The starting design was an 87-residue helical minibinder that lay with its second and third helices against stage II sporulation protein AA, the anti-sigma F factor antagonist, from Lishizhenia. All structures and binding effects described here were computed, and none was measured.

Target sequence: MNIIHKIETASKGVLILFLQGRMLSNENFEELLGAIDKGMDEGNNNFIIDLQELTHLNSSGLNTLLKCFTKLRSAGGELVLTQVNSHIENIFEISKLKSIFNICASTREALNFLNAQEA

Starting binder sequence: SLEEAAKKVQKALSEAEKYKDDPELAEKYLSAKFLADGLEAAVEELKKVEAEPGKLSKRQRRRLAATLEDVEQIKDEAEEAIEEIEQ

Structure prediction before any mutation:
């Protein structure tokens, strides 16, 4: 099953990817990385990932998110995570990655964060 | 690559076999090992970009350097946890 169920332009140069279900397999990781790559090829350097409907994330999925983060940071853009439920937030906390990721409560806050970074 | 990451996962599971009689310790070992591997890859990518002149603005370079420092710290903590378990 695909883990990305919707892709939208949140603002110029910013894509939002809505994840769902269980991010546990190589196919899931390739789907996410491929969507990031395609969006970057189309001129987007800033991405928001909405995690509201994501229910499961294993260590390889965590490392895939970290890879997305570093790829975007390396291109001069940013990755922001939104709608992180308590289960996923606990995974970030235990792994110590919560302080690395940019986490906002909403798309609006994520856009404000991204606009501030371009200044 | 994802294939190389999967091979590292299999290697870590094999190495954790020596702790099979202590499931809590095996889980700590695997968690620290997976984290250290992912952070090492992140450090390598960020350092490569940091070394490239002109790719990023001064502001972007400051953000990257700060992130690199944080990632390196977390990687070192994970590696220390692994060393403590292996002792």
């Amino acid at each position: 099953m695909n883990i990305i169920h919707k892709i939208e332009t949140a603002s110029k140069g910013v894509l939002i990817l809505f994840l769902q279900g269980r991010m546990l397999s190589n196919e899931n990781f390739e789907e996410l990385l491929g969507a990031i790559d395609k969006g970057m090829d189309e001129g987007n350097n800033n991405f928001i990932i909405d995690l509201q409907e994501l229910t499961h994330l294993n260590s390889s999925g965590l490392n895939t998110l970290l890879k997305c983060f570093t790829k975007l940071r390396s291109a001069g853009g940013e990755l922001v995570l939104t709608q992180v439920n308590s289960h996923i937030e606990n995974i970030f906390e235990i792994s110590k990655l919560k302080s690395i990721f940019n986490i906002c409560a909403s798309t609006r806050e994520a856009l404000n964060f991204l606009n501030a970074q371009e200044a | 690559s994802l294939e190389e990451a999967a091979k590292k996962v299999q290697k870590a599971l094999s190495e954790a076999e020596k702790y099979k009689d202590d499931p809590e310790l095996a889980e700590k070992y695997l968690s620290a090992k997976f984290l250290a591997d992912g952070l090492e890859a992140a450090v390598e990518e960020l350092k490569k970009v940091e070394a490239e002149p002109g790719k990023l603005s001064k502001r972007q370079r400051r953000r990257l350097a700060a992130t690199l420092e944080d990632v390196e710290q977390i990687k070192d903590e994970a590696e220390e946890a692994i060393e403590e378990i292996e002792q």

Along the binder's second helix, F34 met target S59 and N63, L35 rested on target S95 and L97, and L39 and A42 shared target L66. Farther along, L46 and V49 reached target T70 and S74. The third helix began with polar contacts from R59, Q60 and R63, including a salt bridge from R63 to target E78. It continued with T67 against target F69 and R73, then V71 and I74 around target I100. Each step mutated the best design so far, called the parent sequence.

The first step introduced A41S in the second helix, where the alanine had no lasting contact with the target. The variant's engagement with the target was predicted to intensify, and it became the parent sequence. The serine made no lasting contact either, so the contacts did not explain the gain.

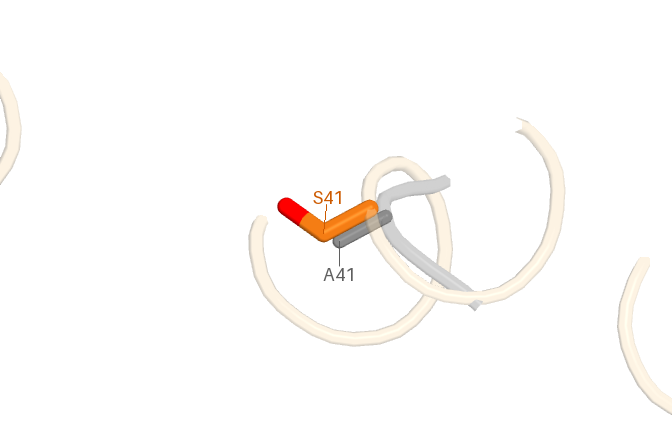
The A41S site, with the old side chain in gray and the new one in orange; target residues, blue in close-ups, are too distant to appear here. Here and below, any dashes link polar atoms that lie close in one sampled model; a bond that most other predictions lack is treated as absent in the text.

The next step paired L35H with Q60Y. L35 had packed against target S95 and L97, while Q60 had rested on target G76 and hydrogen-bonded to its backbone. The change hurt predicted binding severely and was dropped. The variant could not be placed on the target with confidence. Histidine may have been too polar beside target L97, or tyrosine too bulky to keep the backbone hydrogen bond, but the two effects could not be separated.

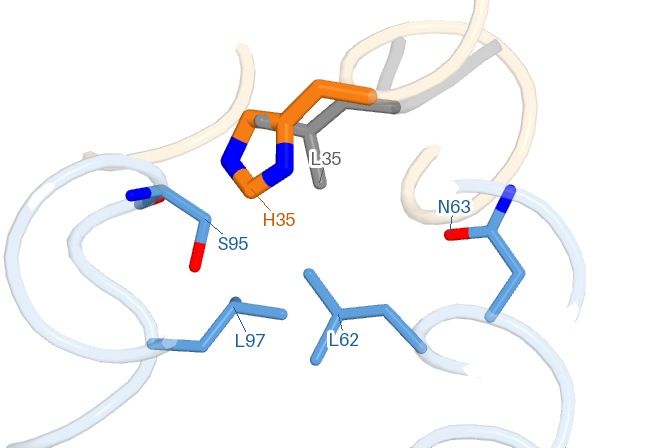
L35H, overlaid on the parent's pose, with target L62, N63, S95 and L97.

The binder was then changed by I74V and E77T in the third helix. I74 had contacted target K96, L97 and I100, and E77 had formed a salt bridge with target K96. What followed was an enhancement of modelled binding, and both mutations were carried forward. V74 still packed against target K96 and I100, whereas T77 only grazed the lysine. Elsewhere, binder V71 gained packing against target I100, and binder R63 against target Q117. The shorter side chains may have let the helix settle more comfortably. Neither mutation could be credited alone, but the salt bridge appeared dispensable in this combination.

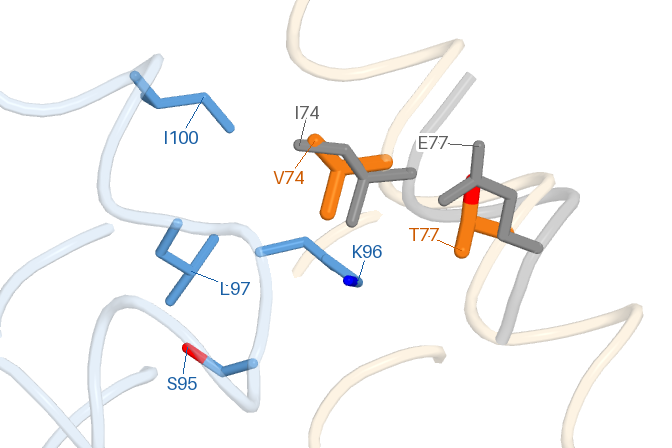
I74V and E77T with target S95, K96, L97 and I100.

L39F and Q60E came next, replacing the leucine that lay on target L66 and the glutamine bonded to the backbone of target G76. Judged against the parent sequence, their effect on computed binding was a large reduction, and they were discarded. No reliable bound arrangement emerged. Phenylalanine might have crowded a site that fitted leucine, and a charged glutamate cannot donate a hydrogen bond as glutamine can. Either could have been responsible.

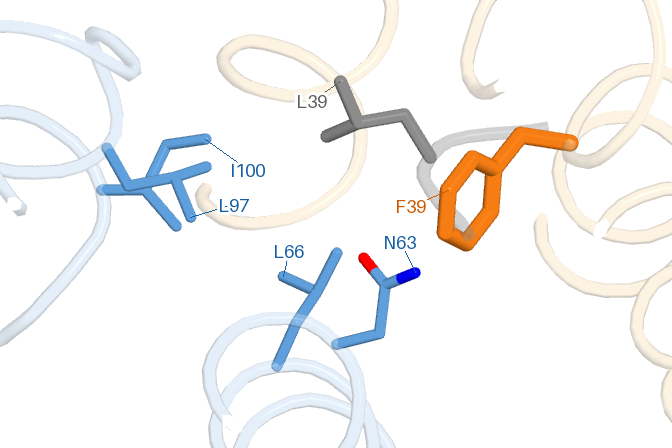
L39F, overlaid on the parent's pose, with target N63, L66, L97 and I100.

D70F placed an aromatic ring on the third helix, where aspartate had only brushed target S99 and I100. This variant's engagement was predicted to fade sharply, so the parent sequence stood. Its position on the target was uncertain, leaving no new contacts to inspect. Although a nearby isoleucine can be a good partner for phenylalanine, there may have been too little room for the ring.

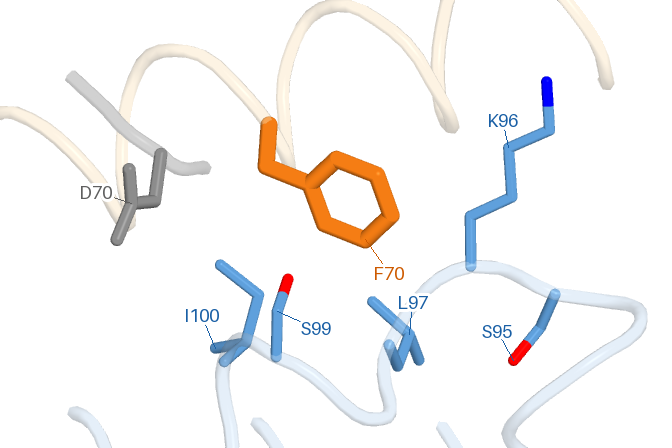
D70F with target S95, K96, L97, S99 and I100.

Q73K added a positive charge at a third-helix position that had no persistent target contact. The change was roughly neutral for predicted binding and was not kept. The lysine also stayed clear of the target, which probably explained the indifference. Binder R59 picked up a hydrogen bond to the backbone of target A119, without evident benefit.

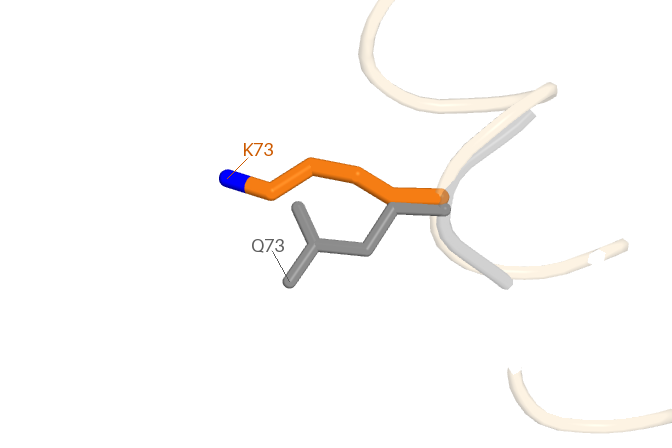
Q73K, with no target residue near enough to be drawn.

In the loop between the second and third helices, L56V shortened a leucine that had lightly touched target R73, S74, A75 and G76. A large impairment of computed binding followed, and the mutation was rejected. Valine skimmed only target S74, and binder R63 lost its packing against target Q117. The leucine may have braced the loop and the start of the third helix, a larger role than its faint contacts suggested.

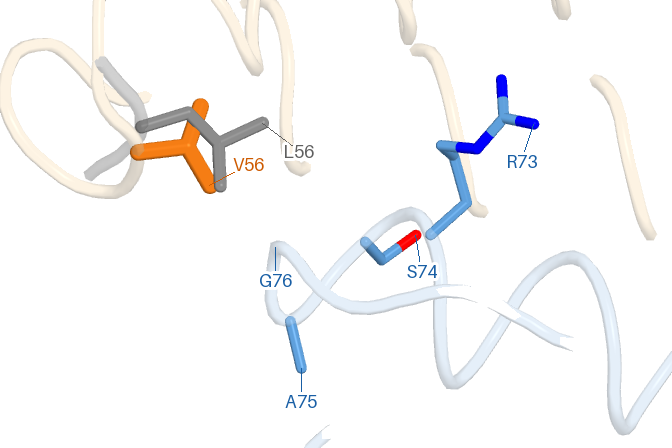
L56V with target R73, S74, A75 and G76.

E45Q removed the charge from a second-helix glutamate that had been in marginal contact with target T70 and S74. Its predicted effect on binding was about neutral, and the parent sequence was retained. Glutamine just reached target S74, and binder R59 again gained a hydrogen bond to the backbone of target A119. The negative charge seemed to contribute little in this background.

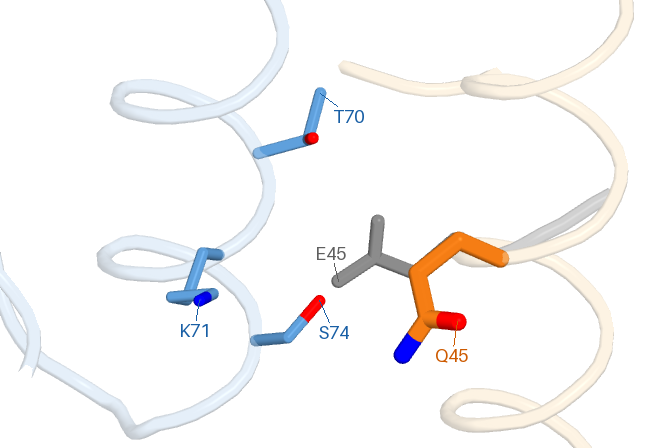
E45Q with target T70, K71 and S74.

V49E put a glutamate near the end of the second helix, where valine had packed against target S74. The variant's engagement was expected to weaken greatly, and it was set aside. No dependable pose was found. A longer, charged side chain was plausibly hard to accommodate so close to the target helix, since a carboxylate is costly to shield from water.

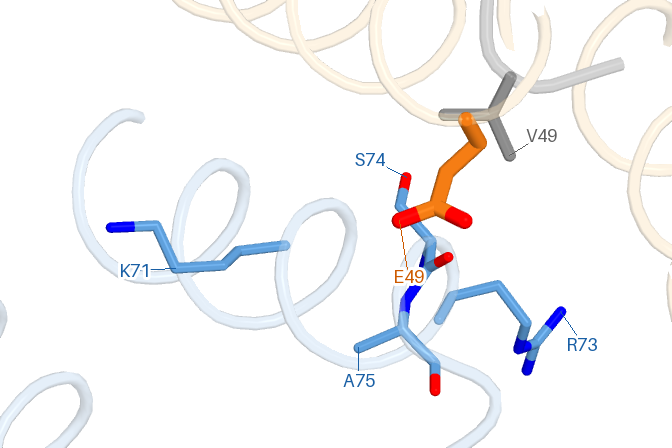
V49E, overlaid on the parent's pose, with target K71, R73, S74 and A75.

L39A and V49A together trimmed two second-helix side chains, which had rested on target L66 and S74 respectively. The change hurt modelled binding, and the pair was not adopted. A49 still packed against target S74, but A39 scarcely reached target L66. Contacts along the third helix shifted too: binder V74 traded target I100 for L97, while binder D70 and T77 settled against target I100 and K96. Lost hydrophobic coverage of target L66 was a plausible cause, though this step alone could not show it.

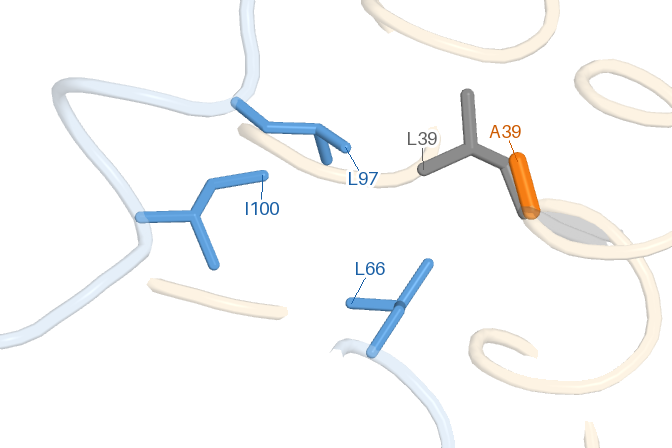
L39A with target L66, L97 and I100.

The binder was next changed by V49A alone, shortening the valine that lay against target S74. The predicted result was enhanced binding, and this variant became the parent sequence. Alanine kept the contact with target S74, and binder L46 gained packing against target R73. A small side chain may have allowed a closer approach, which would also fit the poor result with glutamate. The comparison pointed to L39A as the harmful mutation in the preceding pair, where it had masked a useful one.

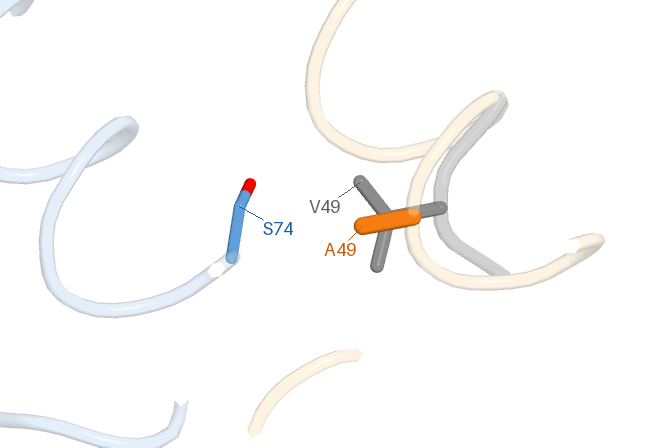
V49A with target S74.

Q73K was then tried on the updated parent sequence, in which the glutamine still made no steady contact with the target. Its effect on computed binding was again about neutral, and it was left out. The lysine found no partner, consistent with an exposed position that tolerated either polar side chain.

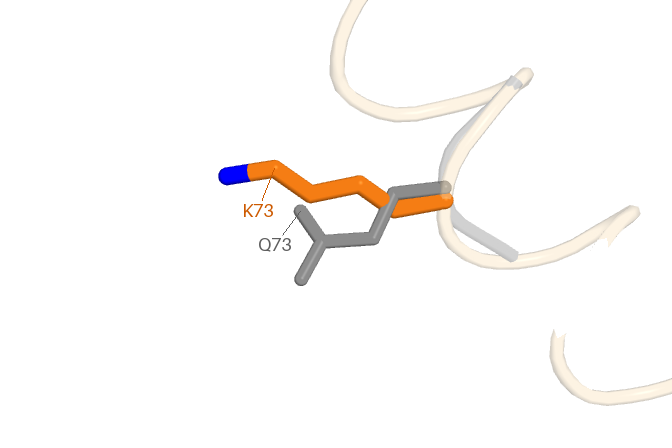
Q73K in the updated parent, with no target residue close enough to show.

L46Q and V71T made one residue more polar on each of the two contacting helices. L46 had packed against target T70 and R73, and V71 against target I100. The variant's predicted engagement faded steeply, and the parent sequence was unchanged. The complex could not be modelled with confidence. Amide and hydroxyl groups probably fitted poorly where nonpolar surfaces had met, although the share due to each mutation was unknown.

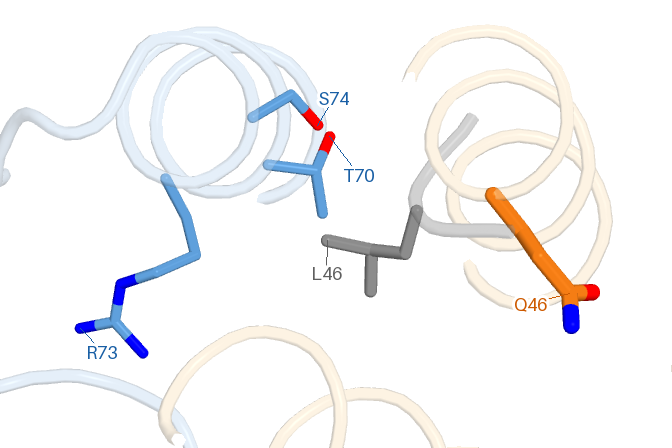
L46Q, overlaid on the parent's pose, with target T70, R73 and S74.

A42V enlarged a second-helix alanine that sat against target L66 and T70. The change hurt predicted binding badly and was dropped. Valine kept the contact with target T70 but lost target L66, while binder R63 gained packing against target E78. The site seemed to have room for little more than a methyl group, so the branched side chain may have pushed the helices out of their close fit.

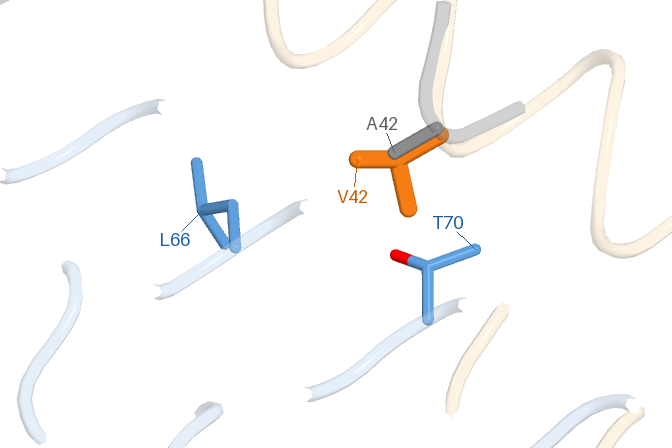
A42V with target L66 and T70.

K47R exchanged one positive side chain for another on the second helix, where the lysine had no regular contact with the target. No net effect on binding was predicted, and the lysine stayed. Arginine likewise made no regular contact, so this conservative swap probably left the interface undisturbed.

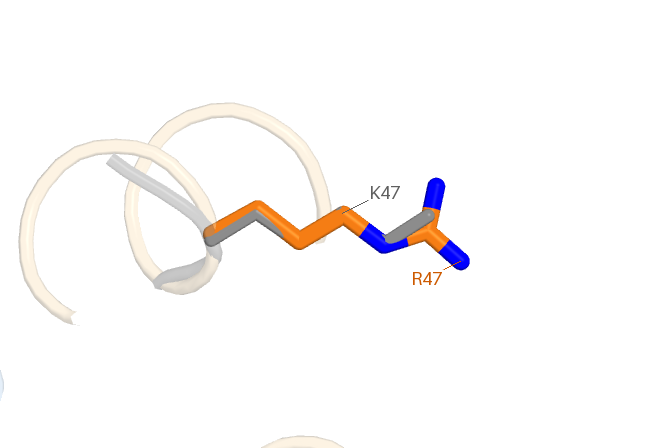
K47R, with no target residue within drawing distance.

V74L lengthened the third-helix valine that packed against target K96 and I100. Relative to the parent sequence, the effect was a reduction in modelled binding, so valine was kept. Leucine held on to target K96 but lost target I100, and binder L46 no longer packed against target R73. Together with the earlier move away from isoleucine, this suggested that a compact side chain seated the helix better than a larger one.

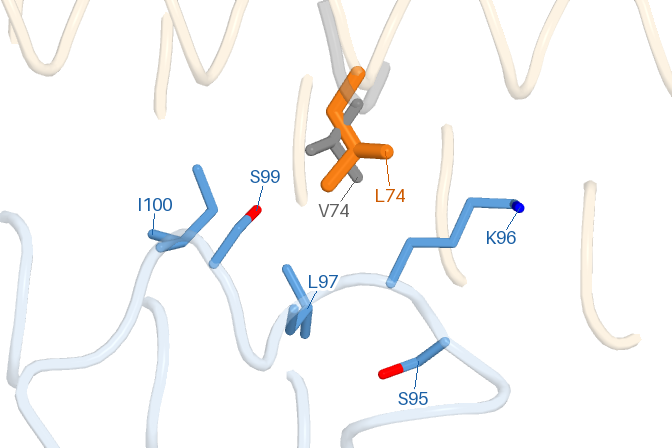
V74L with target S95, K96, L97, S99 and I100.

T67K replaced a third-helix threonine that had packed against target F69 and hydrogen-bonded to target R73. The variant's engagement was predicted to fall off heavily, and it was not retained. No trustworthy placement on the target was obtained. Lysine probably forfeited the hydrogen bond while bringing a long, positive side chain close to the target's arginine.

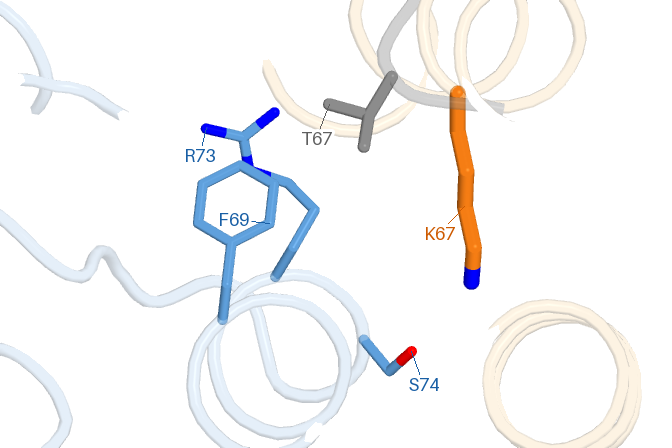
T67K, overlaid on the parent's pose, with target F69, R73 and S74.

The best design overall carried A41S, V49A, I74V and E77T. It was predicted to bind far better than the starting design, and its interface was modelled with confidence.

Final binder sequence: SLEEAAKKVQKALSEAEKYKDDPELAEKYLSAKFLADGLESAVEELKKAEAEPGKLSKRQRRRLAATLEDVEQVKDTAEEAIEEIEQ

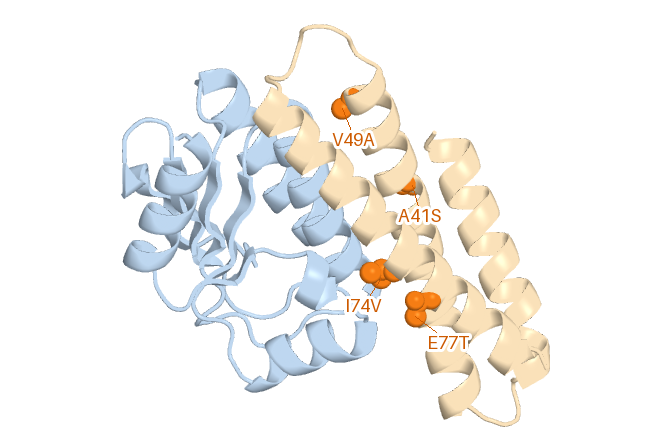
The whole final complex, with the target in pale blue, the binder in pale orange and the side chains that differ from the start as orange spheres.

The predictions favored a binder with closely fitted, mostly nonpolar side chains along two helices. On the second helix, that meant leucines at 35, 39 and 46, facing target L97, L66 and the T70 and R73 pair respectively, though each was tested only alongside another mutation. Alanine was preferred at 42, against target L66 and T70, and at 49, against target S74. On the third helix, compact valines at 71 and 74 covered target I100, and T67 offered both a small packing surface for target F69 and a hydrogen bond to target R73. In the connecting loop, leucine at 56 was strongly favored over valine.

Polar contacts completed the modelled interface. Binder R63 paired with target E78 and Q117, while binder K55, R59 and Q60 hydrogen-bonded to the target backbone, and binder E45 to target T70 and the backbone of K71. Serine at binder position 41 was favored for no visible reason, and positions 47 and 73 tolerated the polar swaps tried. The predictions argued against added bulk at binder positions 42, 70 and 74 and against long, charged side chains at 49 and 67. Less directly, they also disfavored resizing L39, replacing Q60 or making the nonpolar contacts polar.